# A nanobody interface on a dinitrogenase cofactor biosynthesis protein

The target was a bacterial dinitrogenase iron-molybdenum cofactor biosynthesis domain-containing protein.

Target sequence: MIIAITAKEASLQSEVDPRFGRAAYFLIANSQTGEVYAHDNTEGIEADNGAGTGASQLMAEYKVDVLYTGHVGPKAAEVLDKAKITYHEHTEGTIEEVLARLPQEESSAPAEEPPEESVSAPENGTIRLAIPADSDAGLQAQRSGHFGKCAYYTLIDIKDQQVQQVVPLQNGGHVQGGCSVPVVLLNANHVNKLIVAGIGGRPLQGFRETGIEVYAGVGETVQETVDLFLNDQLSPISNDQVCGGGPQ

Starting nanobody, numbered sequentially along its chain: EVQLVESGGGLVQAGGSLRLFCAASGFTVSDVWMSWLRQAPGKRREWVALIKPDGSTNYADSVKDRFTISRDNAKNTVSLQMNSLKPEDTAIYFCARSWSLLGDRPDFAVAQWGQGTQVTVSS

Folding the sequences together gives this model.
């Protein structure tokens, strides 16, 4: 179950933010893993209009099942209802207190089938790369110049400087969440390193917070980009290399 | 029902070792963030170690290189190997299923606790 809570700060001890569309943060919690991602809502706060409906679409892009917040306007509620997102208004207290009040969820038997949308974690000593791609053609796929709007991420497992496995990961539509939604997607698929043509400051910060290292890379195919990485011809992106307002 | 049962505590001399065990039921330990916390007499509960679903681990600075968290997925258990024990390690140790905020600093909220197991390190 994916739970969203509006928060005044990126902290589990934060107070709930009573505003929905202009909340400071959305905390995106996975009740199956216990992982919580803090989405910085600065873009939603700065929106001239449609902050509530934008936030509702963002919840749908994160695949939120249940939202806890203060107030939801009629138009935002309509979008949440269409997305089949349950929401609770007038939520008060700290994030920790809200999480403690959630209905307890019991795990299924250990023989449960793995989710078809996620890839098994790599073995110890293996590095998982992600490379934006235009198709599911693995190493032969054309590399996408759009880190967040690409059709696929090609996941490549590398051990001892050799490719062990190549798996295409489909990337859904991300209109409102932009490049922040891929941060959650790639972290959930155990990605260690991401290789992109360019990246904005916010998604870069999100990847750093999840422990995903981001490299600047070139090459027309996934194969070319992997070869450059294996030959140590790529460098991690630094804060000085962040493009403002560039391609996402 | 979700249950966490700690065991393996006891009295040990400084410099000695202990291994703590946590038996879990009602959920799968490899699907969630599992943590060890401890509470010394007169102190607040503090985080000690965690293990993520992917098997990666983190430790408090005070126990780094002395303690090792691990799990046995077949037995649905989490363990804490404690080496080079100091009198300052004397505490009740708790196994926990946790909410964890992703980031460069540990930020945890406990979802479920065990009853704890006492570890006493004599000088």
């Amino acid at each position: 179950m994916i739970i969203a809570i509006t928060a005044k700060e990126a902290s589990l001890q934060s107070e709930v933010d009573p505003r929905f569309g202009r909340a400071a943060y959305f905390l995106i919690a996975n009740s199956q893993t216990g992982e919580v991602y803090a989405h910085d809502n600065t873009e939603g706060i700065e929106a001239d209009n449609g902050a509530g409906t934008g936030a509702s679409q963002l919840m749908a892009e994160y695949k939120v099942d249940v939202l806890y917040t203060g107030h939801v306007g009629p138009k935002a509620a309509e979008v949440l209802d269409k997305a089949k997102i349950t929401y609770h208004e007038h939520t008060e207290g700290t994030i920790e207190e809200v999480l403690a009040r959630l209905p307890q969820e019991e795990s299924s038997a250990p023989a449960e089938e793995p989710p078809e949308e996620s890839v098994s974690a790599p073995e110890n000593g293996t590095i998982r790369l992600a490379i934006p791609a235009d198709s599911d053609a693995g190493l032969q796929a054309q590399r996408s110049g759009h880190f967040g709007k690409c059709a696929y991420y090609t996941l490549i497992d590398i051990k001892d400087q050799q490719v062990q496995q190549v798996v295409p990961l489909q990337n859904g539509g991300h209109v409102q969440g932009g490049c922040s939604v891929p941060v959650v997607l790639l972290n959930a698929n155990h990605v260690n390193k991401l290789i992109v043509a360019g990246i904005g400051g916010r998604p870069l910060q999100g990847f750093r917070e999840t422990g995903i290292e981001v490299y600047a890379g070139v090459g027309e195919t996934v194969q070319e980009t992997v070869d450059l990485f294996l030959n140590d011809q790529l460098s991690p992106i630094s804060n000085d290399q962040v493009c403002g307002g560039g391609p996402q | 029902e979700v249950q966490l049962v700690e065991s393996g505590g006891g009295l040990v001399q400084a410099g000695g070792s202990l291994r703590l065990f946590c038996a879990a039921s009602g959920f799968t330990v490899s699907d969630v963030w599992m943590s060890w916390l401890r509470q010394a007499p007169g102190k607040r509960r503090e985080w000690v170690a965690l293990i993520k679903p992917d098997g990666s681990t983190n430790y408090a600075d005070s126990v780094k290189d002395r303690f090792t968290i691990s799990r046995d997925n077949a037995k649905n258990t989490v363990s804490l190997q404690m080496n080079s024990l100091k009198p300052e390690d004397t505490a009740i140790y708790f196994c926990a299923r946790s909410w964890s905020l992703l980031g460069d600093r540990p930020d945890f909220a406990v979802a479920q606790w065990g009853q704890g197991t006492q570890v006493t390190v004599s000088s």

All structures and outcomes described here were predicted by computation, and none was measured.

## Contacts along the target strand at Gly34 to Val36

With the binder mutations tryptophan 99 to threonine and glycine 103 to histidine in place, predicted binding fell sharply. Binder Trp99 had rested against target Ala29, Asn30, Ser31, Gly34, Val36, Leu99 and Leu102, whereas binder Gly103 only grazed target Glu209. The candidate could not be placed reliably. Threonine probably could not cover so broad a patch, although the histidine may also have interfered. The starting design remained the baseline.

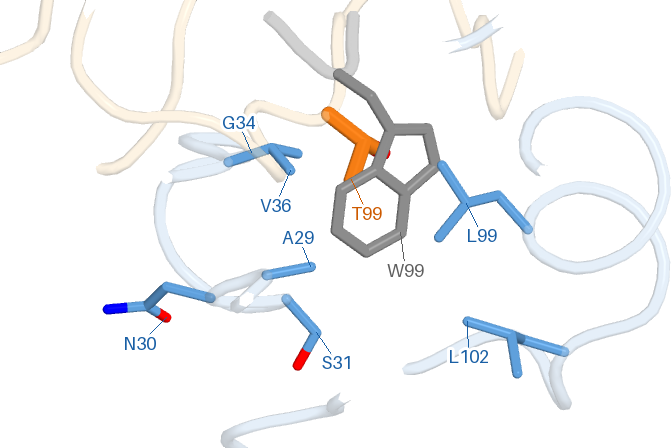
Tryptophan 99 (gray) to threonine (orange), overlaid on the earlier pose, with target residues (blue) including Ala29, Val36 and Leu99. Each close-up shows one of several predicted models, with close polar atoms joined by dashes; the text goes by what most predictions agree on, which may be fewer bonds.

Serine 100 to arginine was assessed next, and the computed verdict was neutral. The pose shifted, but either residue formed backbone hydrogen bonds with target Gly34 and Val36. Such bonds need no particular side chain, which may explain the indifference. Serine stayed.

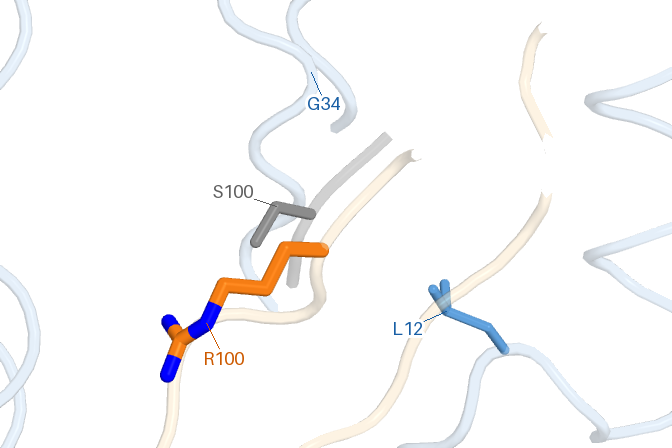
Serine 100 to arginine, with target Leu12 and Gly34.

Tryptophan 33 to histidine, in CDR1, produced tighter predicted binding than the baseline. The smaller ring gave up a hydrogen bond to target Glu35 but still lay against it, and now hydrogen-bonded to the backbone of target Thr33. Binder Leu102 also reached target Tyr37, and binder Asp107 settled against target Ser11. These gains apparently outweighed the loss, and His33 entered the baseline.

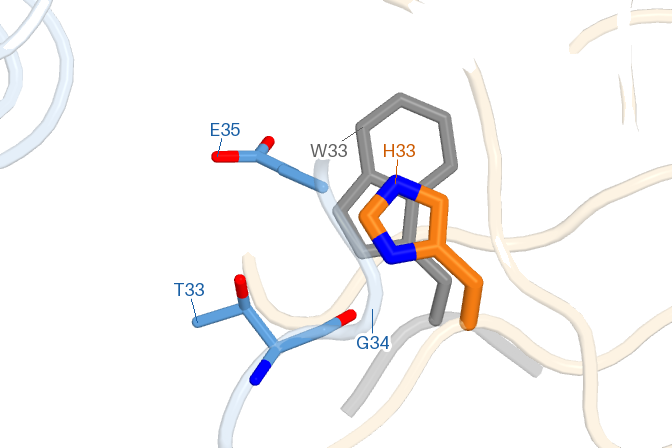
Tryptophan 33 to histidine, with target Thr33, Gly34 and Glu35.

## Binder Leu101 and the surface at target Leu12

With arginine 97 to glycine and leucine 101 to arginine, modelled binding dropped steeply. Binder Arg97 had bonded to the backbone of target Glu105, and binder Leu101 had nestled against target Leu12 and Val36. No dependable pose emerged, and the candidate was discarded. A charge on that nonpolar surface, a loosened CDR3 base, or both could have been responsible.

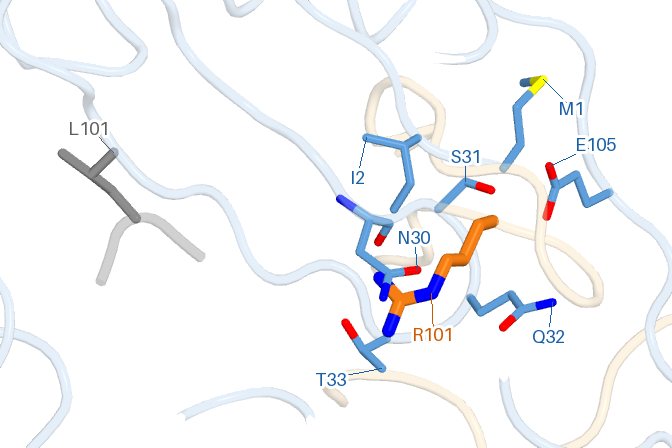
Leucine 101 to arginine, overlaid on the earlier pose, with target residues including Ser31, Thr33 and Glu105.

For leucine 101 to phenylalanine with glycine 103 to alanine, the predicted verdict was strongly detrimental. In the baseline, binder Leu101 met target Leu12 and Val36, and binder Gly103 shared a backbone hydrogen bond with target Glu209. Added bulk or reduced flexibility may have distorted the loop, but the candidate's placement was too uncertain to tell. Neither mutation was kept.

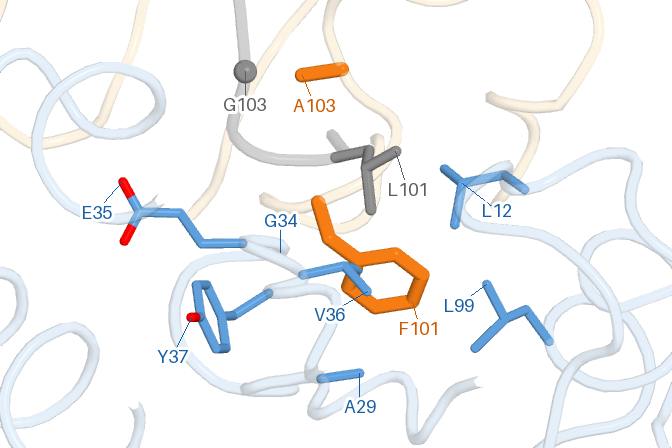
Leucine 101 to phenylalanine and glycine 103 to alanine, overlaid on the earlier pose, with target residues including Leu12 and Val36.

Valine 32 to leucine with leucine 101 to phenylalanine gave looser predicted binding than the baseline. Binder Leu32 pressed on target Gln32 and Thr33, which valine had only brushed, and the phenyl ring extended leucine's contacts to target Ala10, Ser11, Leu27 and Ala38. However, binder His33 and Gly103 lost hydrogen bonds to target Thr33 and Glu209, respectively. The larger residues seemed to gain contact at their neighbours' expense, and both were dropped.

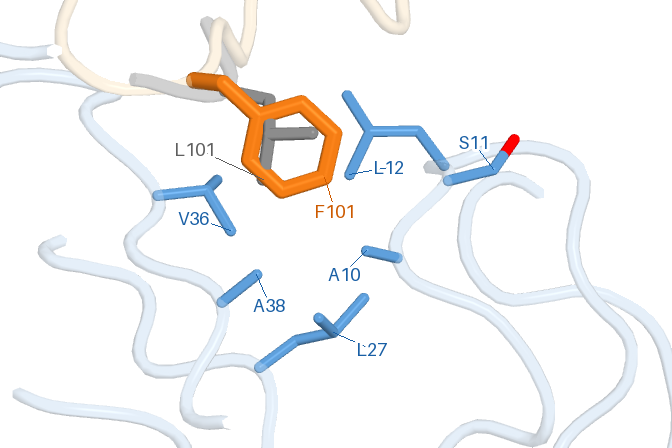
Leucine 101 to phenylalanine, with target Ala10, Ser11, Leu12, Leu27, Val36 and Ala38.

## The CDR3 backbone and the end of the loop

With serine 100 to histidine and phenylalanine 108 to methionine, predicted binding stayed level. Both positions bonded through their backbones before and after, 100 to target Gly34 and Val36 and 108 to target Gln13, so their side chains probably mattered little. Binder Val2 gained contact with target Glu106, while binder Leu102 left target Thr210. The baseline was unchanged.

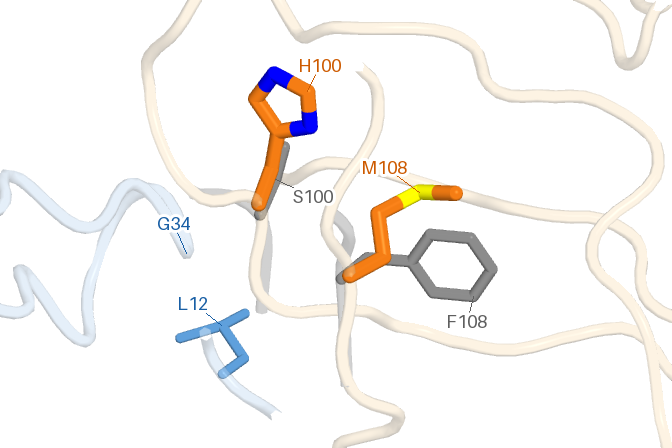
Serine 100 to histidine and phenylalanine 108 to methionine, with target Leu12 and Gly34.

Serine 100 to methionine with glutamine 112 to threonine was computed to be beneficial. Binder Met100 kept serine's backbone bonds. Where binder Gln112 had simply leaned on target Gln104, the shorter threonine hydrogen-bonded to it, as did the backbone of binder Ala111. Binder Arg97 also bonded to the backbone of target Ser31. These polar links plausibly helped, although neither mutation was tested alone. Both joined the baseline.

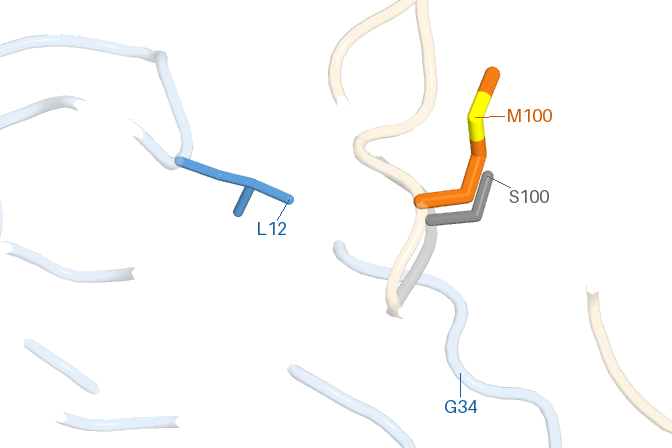
Serine 100 to methionine, with target Leu12 and Gly34.

Tryptophan 99 to glutamine with leucine 102 to tyrosine produced far looser predicted binding. The mutations removed the broadly packed indole and enlarged a residue that had lain against target Glu35 and Val36. No credible pose was obtained, and the pair was rejected. As with threonine, a smaller polar residue seemed a poor substitute for tryptophan, though the tyrosine's share was unknown.

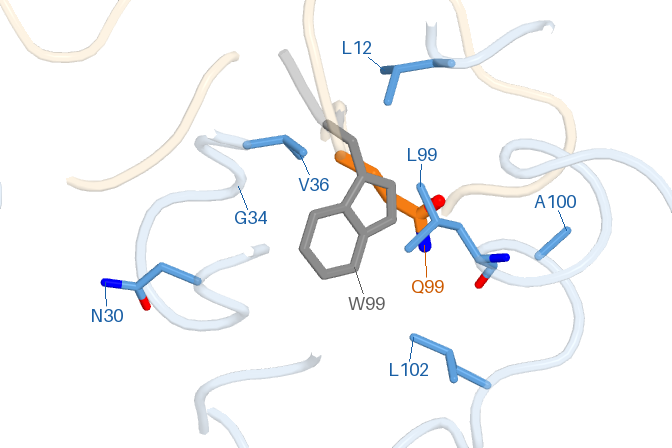
Tryptophan 99 to glutamine, overlaid on the earlier pose, with target residues including Val36, Leu99 and Leu102.

## CDR1 and the flanks of CDR3

With histidine 33 to glutamine alone, expected binding fell steeply. Histidine had lain against target Glu35. Glutamine kept a hydrogen bond to the backbone of target Thr33 but leaned on that residue instead, and binder Val32 lost its own contact there. A flat ring therefore appeared better suited to covering Glu35 than a flexible amide. Histidine was retained.

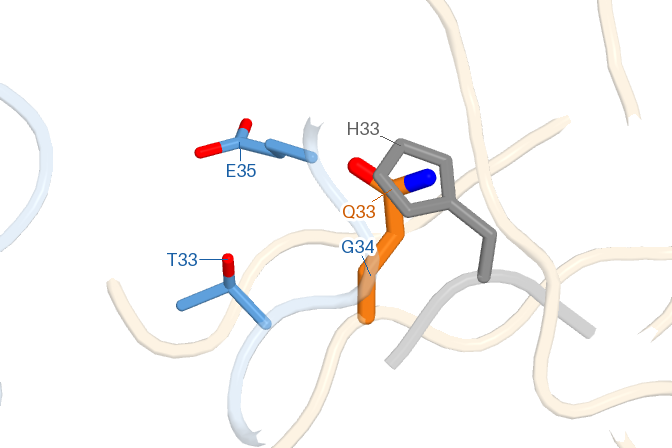
Histidine 33 to glutamine, with target Thr33, Gly34 and Glu35.

For histidine 33 to tryptophan with serine 98 to isoleucine, the modelled verdict was favorable. In a shifted pose, binder Trp33 exchanged the hydrogen bond to target Thr33 for one to target Glu35. Binder Ile98, like serine, scarcely reached target Gly34, so the contacts did not explain the gain. Since histidine had earlier outperformed tryptophan, isoleucine may have helped indirectly by shaping the loop, but it was never tested alone. The pair was carried forward.

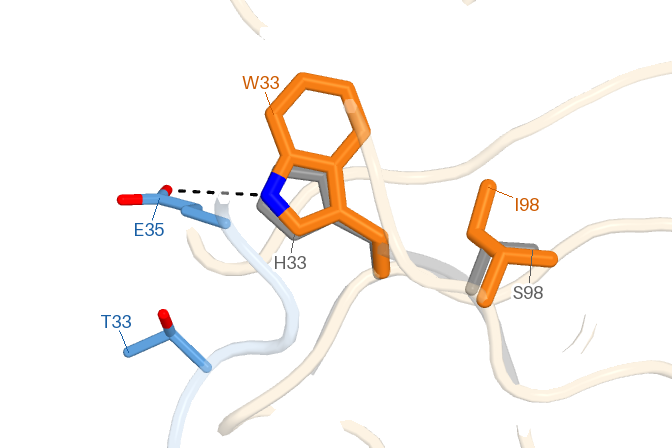
Histidine 33 to tryptophan and serine 98 to isoleucine, with the old binder overlaid on the new pose beside target Thr33 and Glu35.

Valine 32 to asparagine with alanine 109 to asparagine gave much weaker predicted binding than this baseline. Binder Asn32 still met target Thr33 and added a bond to the backbone of target Gln32, but binder Asn109 largely lost alanine's contact with target Leu12 and Glu96. The pose moved, breaking hydrogen bonds from binder Gly26 to target Ser107 and binder Asp107 to target Ser11. The new bond apparently could not compensate, and the candidate was set aside.

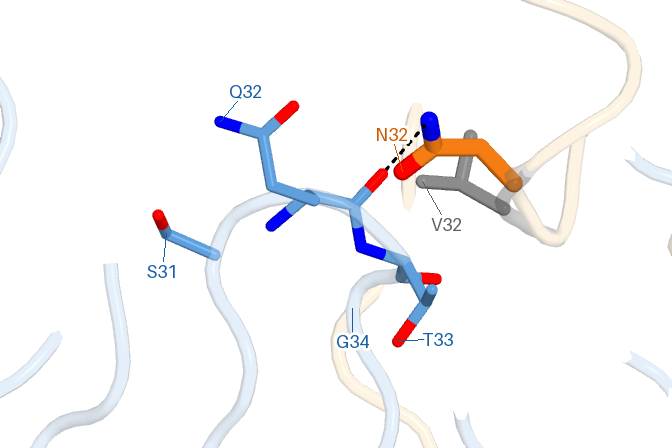
Valine 32 to asparagine, with the old binder overlaid on the new pose beside target Ser31 to Gly34.

With tryptophan 33 to histidine and arginine 97 to leucine, computed binding declined. Histidine still touched target Glu35 without bonding to it. Leucine, lacking a polar tip, could not replace arginine's bond to the backbone of target Ser31 and found no lasting partner. The pose shifted, and binder Gly26 lost its bond to target Ser107. Either mutation could have contributed, and neither was adopted.

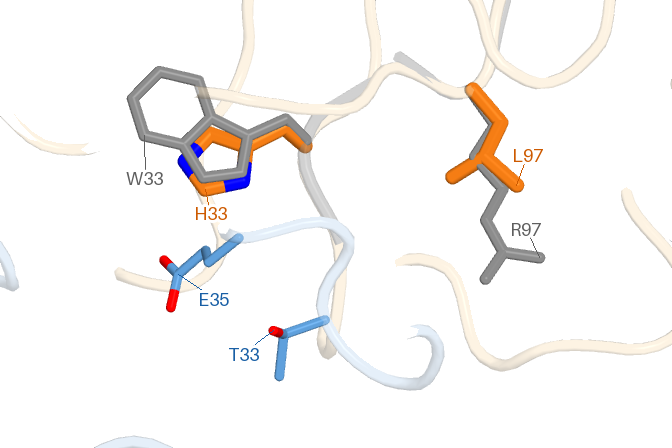
Tryptophan 33 to histidine and arginine 97 to leucine, with the old binder overlaid on the new pose beside target Thr33 and Glu35.

## Around the target loop at Ser11 and Leu12

Alanine 109 to aspartate with threonine 112 to isoleucine was predicted to be highly detrimental. Aspartate put a negative charge near target Glu96, where alanine had fitted, and isoleucine touched target Gln104 without threonine's hydrogen bond. In the altered pose, binder Asp107 lost its bond to target Ser11 and its packing against target Leu12. Repulsion and lost bonds were both likely costs, and the baseline stood.

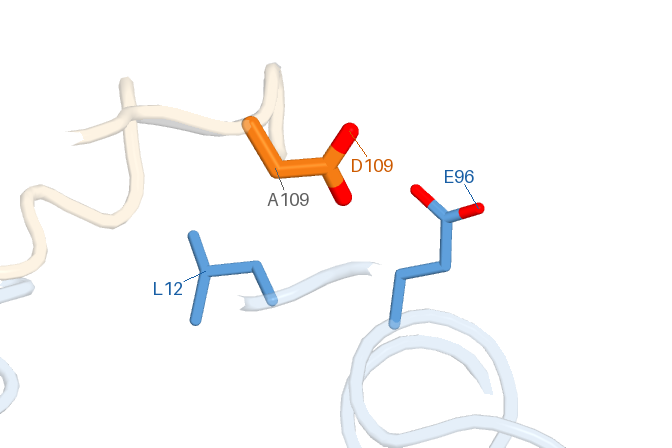
Alanine 109 to aspartate, with the old binder overlaid on the new pose beside target Leu12 and Glu96.

Methionine 100 to proline with leucine 101 to phenylalanine produced far weaker modelled binding. Proline, which has no amide hydrogen, kept the backbone bond to target Val36 but lost that to target Gly34, merely resting against it and Glu35. Phenylalanine again spread toward target Ala10 and Ala38, while binder Asp107 lost its bonds to target Ser11 and Leu12. Wider packing seemed a poor exchange for hydrogen bonds, and both mutations were dropped.

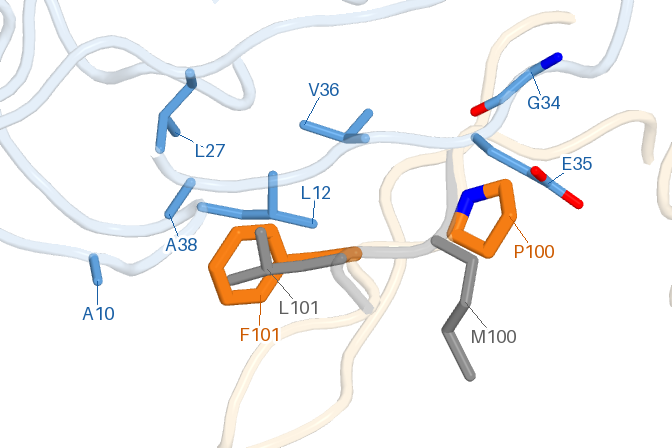
Methionine 100 to proline and leucine 101 to phenylalanine, with target residues including Leu12, Gly34 and Val36.

With glycine 26 to tyrosine and leucine 101 to isoleucine, predicted binding fell. Tyrosine kept the backbone bond to target Ser107 and added contact with target Glu106, while isoleucine met target Ser11, Leu12 and Val36 as leucine had. The pose nevertheless shifted: binder Lys52 gained a bond to target Thr210, but binder Trp99 and Asp107 lost packing against target Asn30 and Leu12, respectively. These changes gave no clear cause, and the baseline was kept.

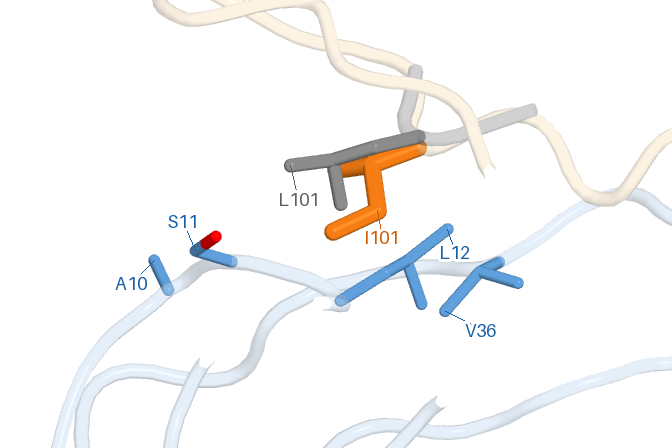
Leucine 101 to isoleucine, with the old binder overlaid on the new pose beside target Ala10, Ser11, Leu12 and Val36.

## The interface as a whole

The highest-ranked design differed from the start by serine 98 to isoleucine, serine 100 to methionine and glutamine 112 to threonine. Its predicted binding was far better than the start's, and its interface was modelled with moderate confidence.

Final sequence: EVQLVESGGGLVQAGGSLRLFCAASGFTVSDVWMSWLRQAPGKRREWVALIKPDGSTNYADSVKDRFTISRDNAKNTVSLQMNSLKPEDTAIYFCARIWMLLGDRPDFAVATWGQGTQVTVSS

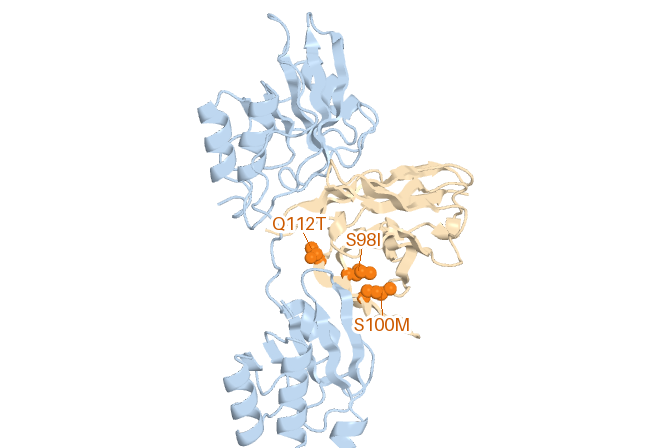
The final complex, with the target pale blue, the binder pale orange and the side chains that differ from the start as orange spheres.

The predictions favored a CDR3 that paired its backbone at positions 100 and 102 with the target strand at Gly34 to Val36, supported by the large aromatic Trp99 and the medium-sized nonpolar Leu101. Binder position 100 accepted varied side chains, with methionine in the best design alongside Ile98. Position 33 favored a ring against target Glu35. The preferred binder also had small nonpolar residues at 32 and 109, and hydrogen bonds from Arg97, Asp107 and Thr112 to target Ser31, Ser11 and Gln104, respectively.

The predictions disfavored glutamine at binder position 33. On the less certain evidence of paired mutations, they also argued against smaller polar residues at 99, proline at 100, replacing Arg97 or Leu101, enlarging Gly103, and placing an acid beside target Glu96. Added bulk was generally disfavored when existing hydrogen bonds were lost with it.